# A minibinder against a Hahella acetyltransferase

The target is an acetyltransferase from Hahella, of the group that includes N-acetylases of ribosomal proteins. The sequence may cover only one domain.

Target sequence: MYRCGFKTRRLYVYNLRCVTSTGEGDDLYRDVLRIITPSTTRFAPDDWRRVINRQDAKSWLEDRLAESPVYVVKQIATSAAVGFIFLHPIPLPLELTEWRLGYILGESYWSQGLGTELMEGIIGWARQNKGVAKISCGVARENAASVKMLERNNFHLASNHSGTVFYEYPIEQAELQME

Starting binder, 67 residues: MILPPWLQGNMPPEENIRALQELVAYLEAYLREAERSGASEADIRRIRSQLEHTRRLLRLVQRRAAR

The target's site comprises strands bearing Tyr103 and Cys137, a proline-rich stretch around Pro91, and an acidic helix face carrying Asp63 and Glu67. The binder's N-terminal loop runs along the strands, while its two helices cover the rest. All structures and changes in binding described here are predictions, not measurements. Each design is made from the best design so far and compared with it.

## The N-terminal loop and helix 2

Design 1 combines Pro5Gln and Leu7Gln in the binder's loop, where Pro5 grazes target Arg100 and Leu7 rests against target Trp48 and Glu67. Predicted binding is essentially unchanged, and the starting design stays. The glutamines form hydrogen bonds to Arg100 and Glu67, perhaps offset by lost packing elsewhere in the loop.

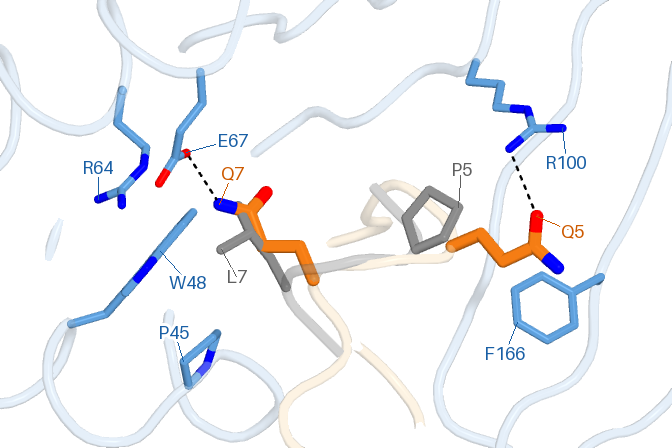
Pro5Gln and Leu7Gln near target Trp48, Glu67 and Arg100, with old side chains gray, new ones orange and target residues blue. The close-ups each come from a single predicted structure, whose polar contacts are dashed; the description keeps to bonds found in a majority of the models.

Design 2 pairs Met11Leu with Asp43Glu. Loop residue Met11 contacts target Thr164, and Asp43, in helix 2, sits against the like-charged target Glu95. Computed binding goes up, and both replacements are carried forward. Leu11 meets target Ser162, Glu43 stays beside Glu95, and binder Glu15 gains a hydrogen bond to target His161. Neither replacement can be credited individually.

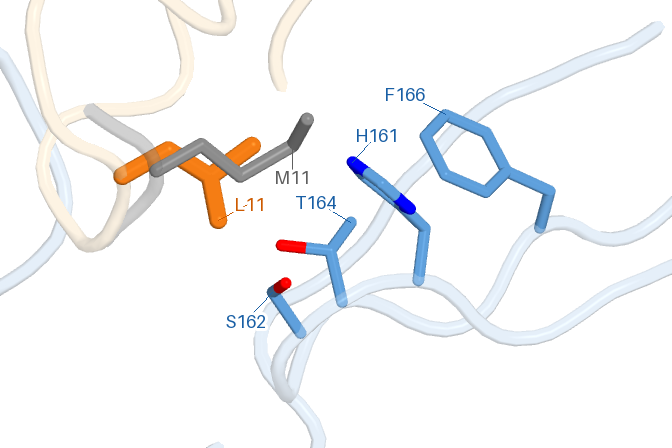
Met11Leu beside target His161, Ser162 and Thr164.

Design 3 carries Glu41Pro, at a helix 2 position with no persistent target contact. The predicted effect is neutral, and the replacement is dropped. Proline also makes no steady contact, and is probably tolerated because it falls at the start of the helix.

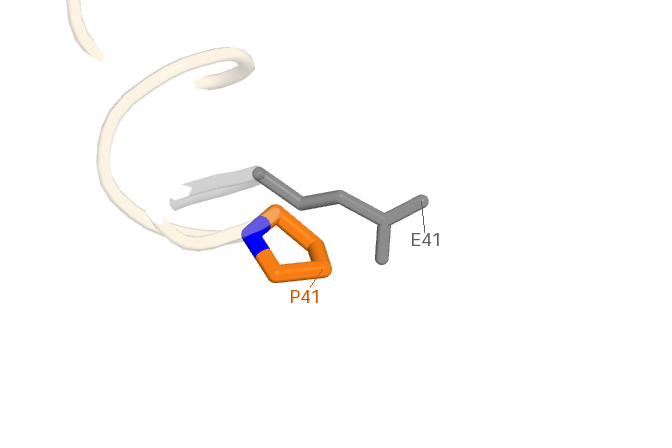
Glu41Pro, with no target residue close enough to draw.

Design 4 introduces Gln8Glu and Arg46His. Loop residue Gln8 only brushes target Phe43, Gly138 and Thr164. Arg46, in helix 2, lies against target Pro91 and Glu95 and hydrogen-bonds to Thr97 and the backbone of Leu92 and Leu96. The result is a large predicted loss, so neither is kept. Glu8 touches Thr164, while His46 retains only Pro91. Histidine probably lacks the reach for arginine's hydrogen bonds, although Glu8 may share the blame.

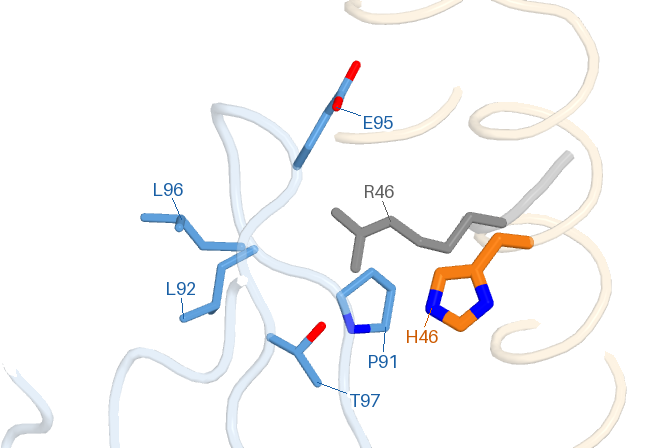
Arg46His among target Pro91, Leu92, Glu95, Leu96 and Thr97.

## The strand pocket, its surroundings and the proline-rich stretch

Design 5 makes Ile2Leu. Binder Ile2 occupies a pocket of target Gly102, Tyr103, Cys137, Val139 and Leu150, with a backbone hydrogen bond to Tyr103. Computed binding holds level, and isoleucine stays. Leucine keeps that bond and most of the packing, suggesting that the exact branching matters little.

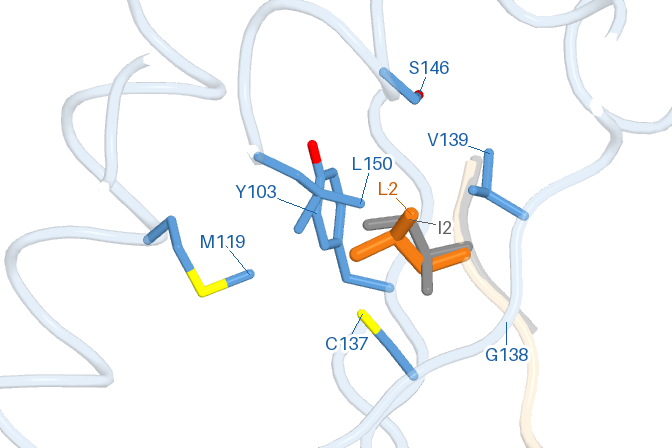
Ile2Leu near target Tyr103, Cys137, Val139 and Leu150.

Design 6 carries Tyr30Leu in helix 1. The tyrosine covers target Pro91, Leu92 and Pro93 and hydrogen-bonds to the Leu92 backbone. Predicted binding is stronger, making this the best design so far. Leucine covers the same residues without the hydrogen bond, and binder Arg46 also loses its bond to Leu92. An aliphatic side chain may suit this nonpolar patch, but the contacts alone do not explain the gain.

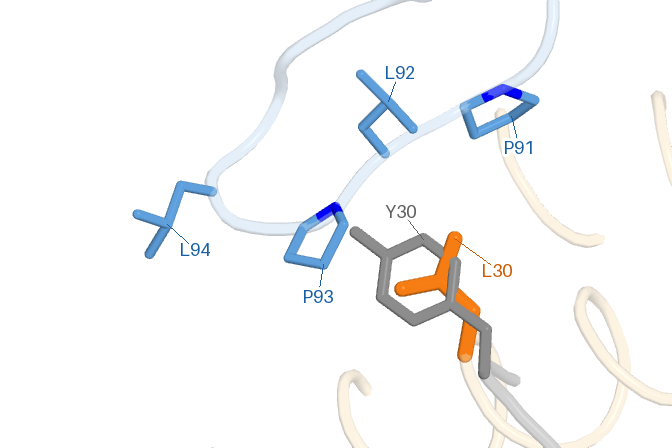
Tyr30Leu against target Pro91, Leu92 and Pro93.

Design 7 is the reversion Leu11Met, where the leucine now only skims target residues His161 to Thr164. There is no appreciable predicted change, and leucine is retained. Methionine settles on Thr164, so either residue seems to serve here.

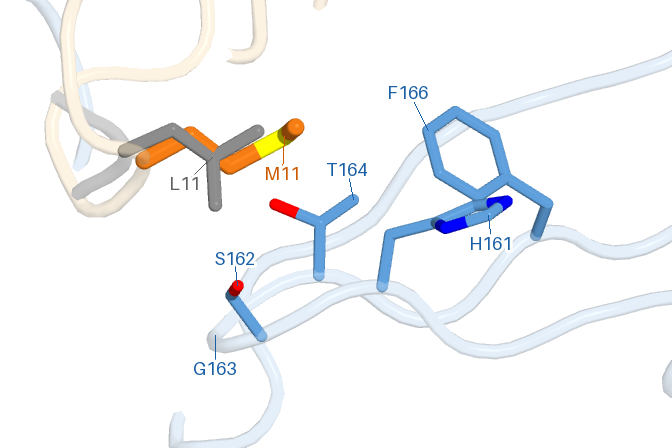
Leu11Met beside target residues His161 to Thr164.

Design 8 combines Ile2Asn, at the pocket, with Leu7Asn, where the leucine touches target Trp48. Computed binding is about the same, and neither is adopted. The binder shifts position: Asn2 has no lasting contact, binder Met1 loses packing, and Asn7 hydrogen-bonds to the backbone of target Gly138. This and new bonds to target Ser162 and Thr164 may compensate, so the result does not show that asparagine suits the pocket.

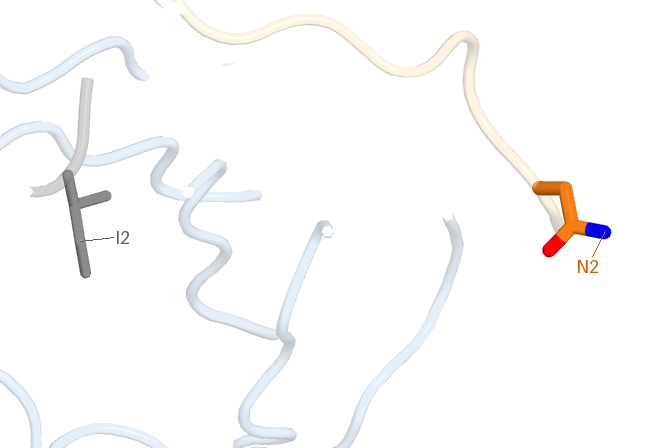
Ile2Asn, with the old binder laid onto the new pose and no target residue close enough to draw.

## The acidic patches and the strand pocket

Design 9 is the reversion Glu43Asp, next to target Glu95. The predicted effect is negligible, and glutamate stays. Aspartate has the same contact with Glu95, and binder Ser40 gains a hydrogen bond to it. Thus neither replacement from design 2 makes a clear difference when undone singly.

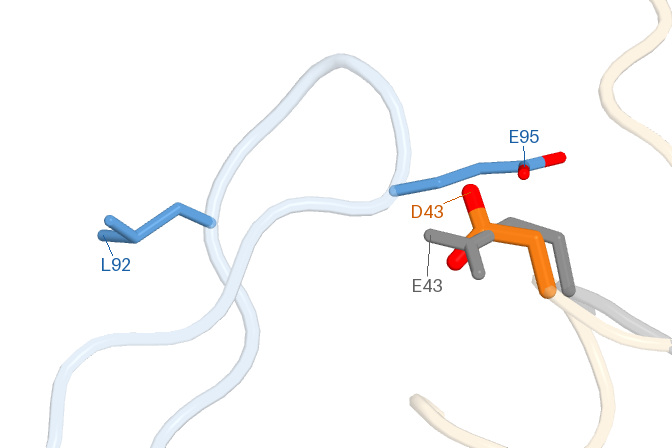
Glu43Asp near target Leu92 and Glu95.

Design 10 joins Glu43Asp, beside target Glu95, to Arg64Gly. Binder Arg64, late in helix 2, forms salt bridges with target Asp63 and Glu67, despite lying near the target's own Arg64. Predicted binding is much weaker, and the pair is discarded. No reliable binding arrangement emerges. Because Glu43Asp alone is neutral, the glycine is the likely cause: it removes the salt bridges and may loosen the helix.

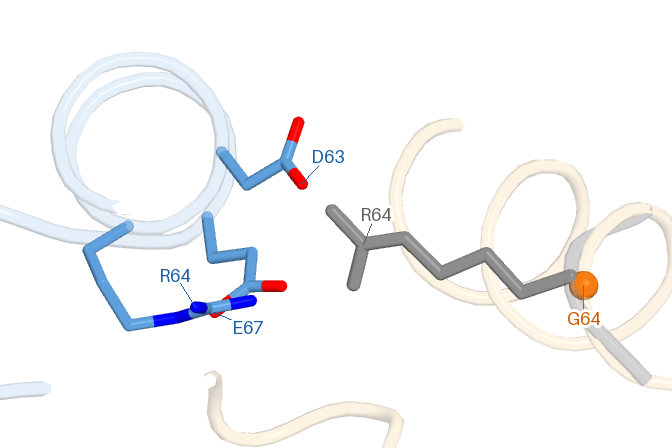
Arg64Gly laid onto the earlier design's pose, near target Asp63, Arg64 and Glu67.

Design 11 makes Ile2Phe, replacing the isoleucine between target Tyr103, Cys137 and Val139. Computed binding scarcely moves, so isoleucine remains. The ring keeps the pocket contacts and reaches target Leu101 and Met119, while binder Met1 and Leu7 leave target Trp48. The pocket apparently has room for more bulk, without net benefit.

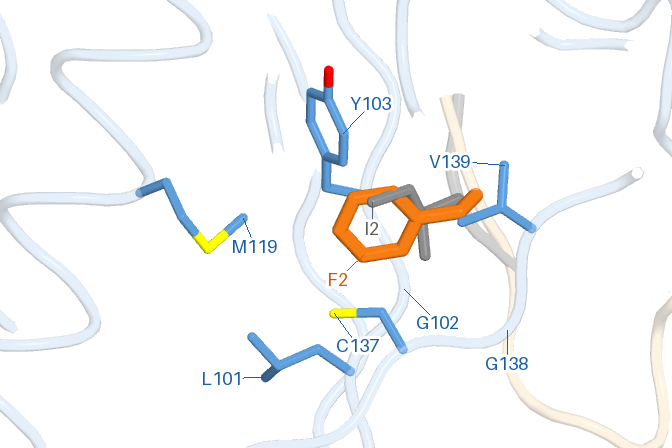
Ile2Phe among target Leu101, Tyr103, Met119, Cys137 and Val139.

Design 12 pairs Ile2Glu, at the pocket, with Leu30Asn, where leucine covers target residues Pro91 to Pro93. The predicted effect is strongly negative, and both are dropped. The model cannot place the binder with confidence. Each replacement puts a polar group on a nonpolar surface, and either or both could be responsible.

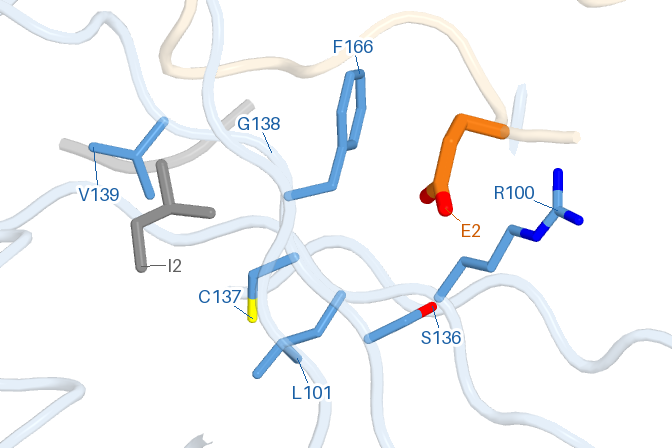
Ile2Glu laid onto the earlier design's pose, near target Leu101, Cys137 and Val139.

Design 13 carries Glu43Lys, reversing the charge of a binder residue that sits against target Glu95. Computed binding goes down sharply, and glutamate is kept. Lysine touches Glu95, but the salt bridge to it comes from binder Arg46, which gives up target Pro91, Leu96 and Thr97. An acid at position 43, whether aspartate or glutamate, may help hold Arg46 in place.

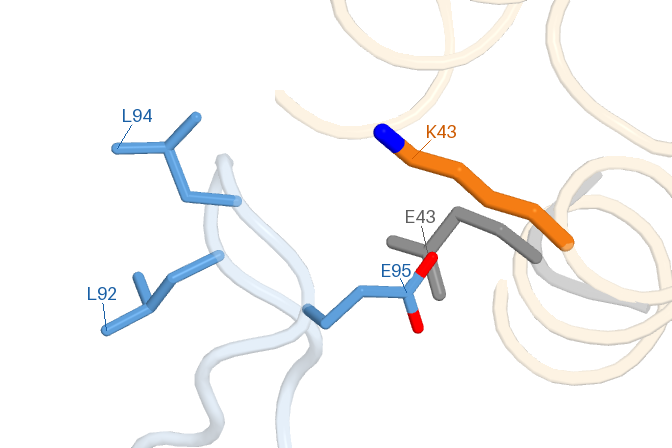
Glu43Lys near target Leu92, Leu94 and Glu95.

## The N-terminal loop and the Glu67 region

Design 14 makes Trp6Glu in the binder's loop, where tryptophan leans on target Glu67 and His88. This brings a predicted gain and becomes the best design so far. Glutamate hydrogen-bonds to His88 and forms a salt bridge with target Arg100, while binder Pro4 settles against target Arg100 and Leu101. A carboxylate probably complements these polar neighbours better than a bulky ring.

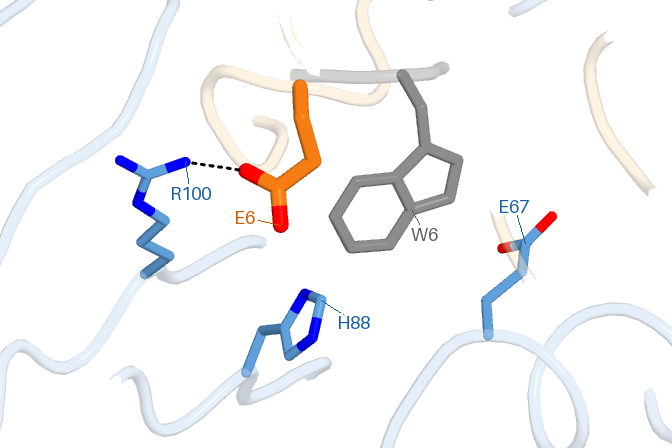
Trp6Glu among target Glu67, His88 and Arg100.

Design 15 introduces Leu57Asn in helix 2, where leucine rests on target Glu67. Predicted binding is far weaker, so leucine stays. Asparagine keeps the contact and adds a hydrogen bond to the Glu67 backbone, but binder Ile2 loses target Leu101 and binder Glu15 loses its bond to target His161. The local contacts do not explain the loss; asparagine may destabilize the binder's helix or core.

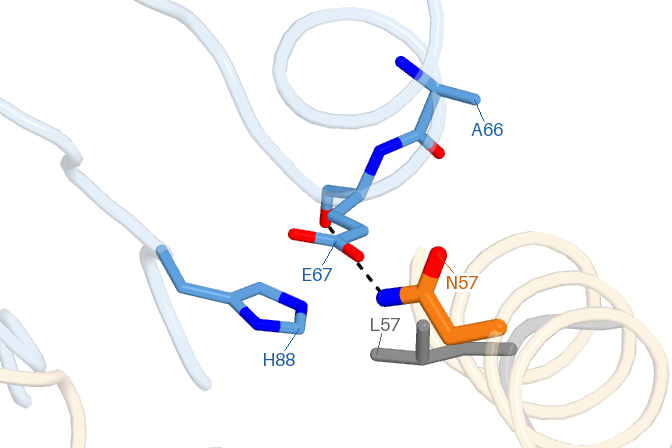
Leu57Asn near target Ala66, Glu67 and His88.

Design 16 carries Ile2Gln. The isoleucine now contacts target Leu101, Gly102, Tyr103, Cys137 and Val139, still with its backbone bond to Tyr103. A large predicted loss follows, and the replacement is discarded. Glutamine holds none of these contacts, suggesting that a polar side chain does not stay in the pocket. Asn2 also leaves it in design 8, but there a second replacement and new hydrogen bonds may make up the difference.

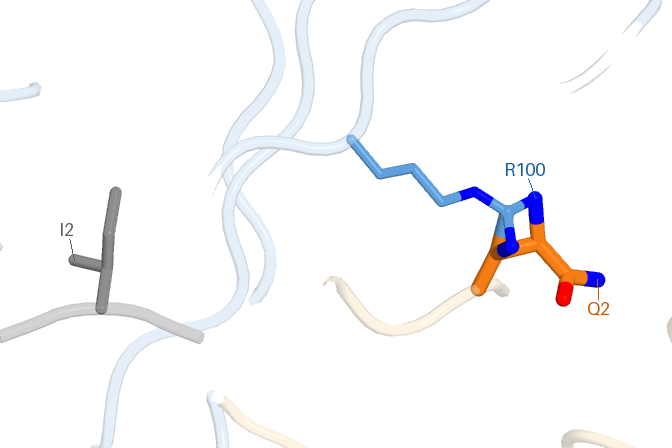
Ile2Gln near target Arg100, with the old binder laid onto the new pose.

Design 17 combines Met1Arg and Leu30Gln. Binder Met1 nestles against target Ala44, Trp48 and Ile104, its backbone hydrogen-bonded to Asn143 and Ser146, while Leu30 covers target residues Pro91 to Pro93. Computed binding goes down steeply, and neither is kept. No dependable pose is found. Two hydrophobic contacts are plausibly lost at once, and their shares cannot be separated.

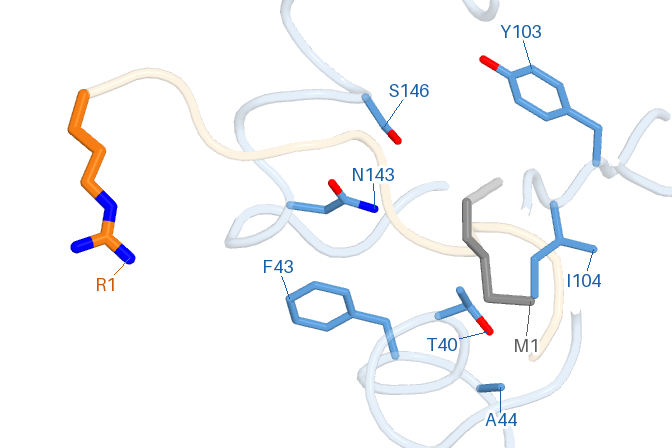
Met1Arg laid onto the earlier design's pose, near target Ala44, Ile104, Asn143 and Ser146.

Design 18 makes Asn10Tyr, at a loop position touching target Ala140. The predicted effect is markedly negative, and asparagine stays. Tyrosine extends to target Phe43, Gly138, Val139 and Thr164, but binder Ile2, Pro5 and Gln8 each lose a contact. The ring may push the loop out of its seat.

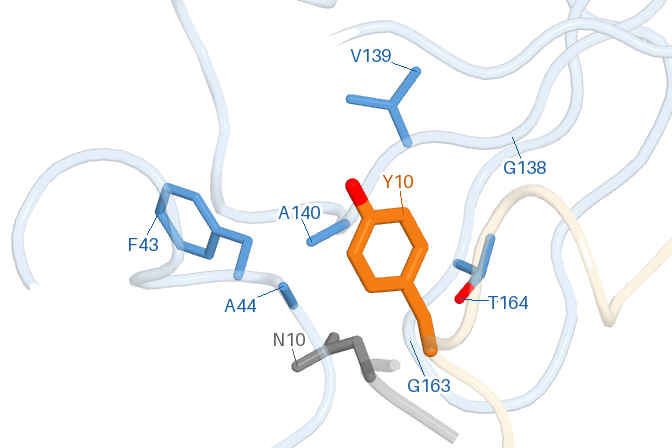
Asn10Tyr among target Phe43, Gly138, Val139, Ala140 and Thr164.

## The whole interface

The best design overall is design 14, carrying Trp6Glu, Met11Leu, Tyr30Leu and Asp43Glu. Its interface is modelled with confidence, and its predicted binding is much stronger than that of the starting design.

Final sequence: MILPPELQGNLPPEENIRALQELVAYLEALLREAERSGASEAEIRRIRSQLEHTRRLLRLVQRRAAR

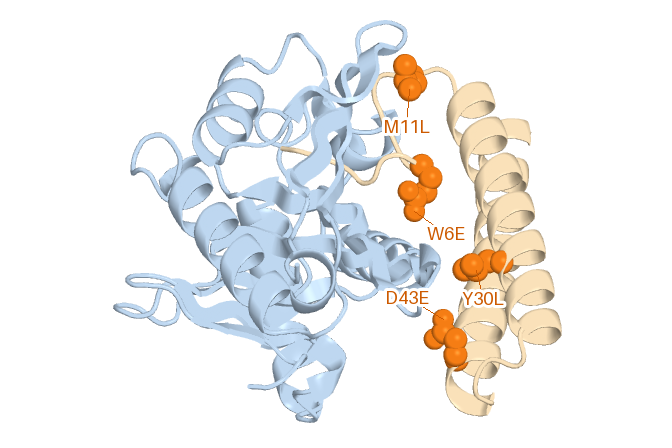
The final complex, with the target pale blue, the binder pale orange and side chains that differ from the start as orange spheres.

The predictions favor a loop whose backbone pairs with target Tyr103 and Gly138, with isoleucine, leucine or phenylalanine at binder position 2 filling the pocket. They favor glutamate at position 6, facing target His88 and Arg100, and leucine at 30, over the proline-rich stretch. Helix 2 does best with an acid at 43, leucine at 57 and arginine at 64, facing target Asp63 and Glu67. Met1 and Arg46 also appear worth keeping, though each is changed only alongside another residue. Binder positions 5, 7, 11 and 41 tolerate the alternatives tried.

The predictions disfavor glutamine at 2, tyrosine at 10, lysine at 43, asparagine at 57 and glycine at 64. Polar residues at 30 also fare poorly, though only in combinations. An added contact or an apparent charge match is not expected to help if it displaces neighbouring contacts.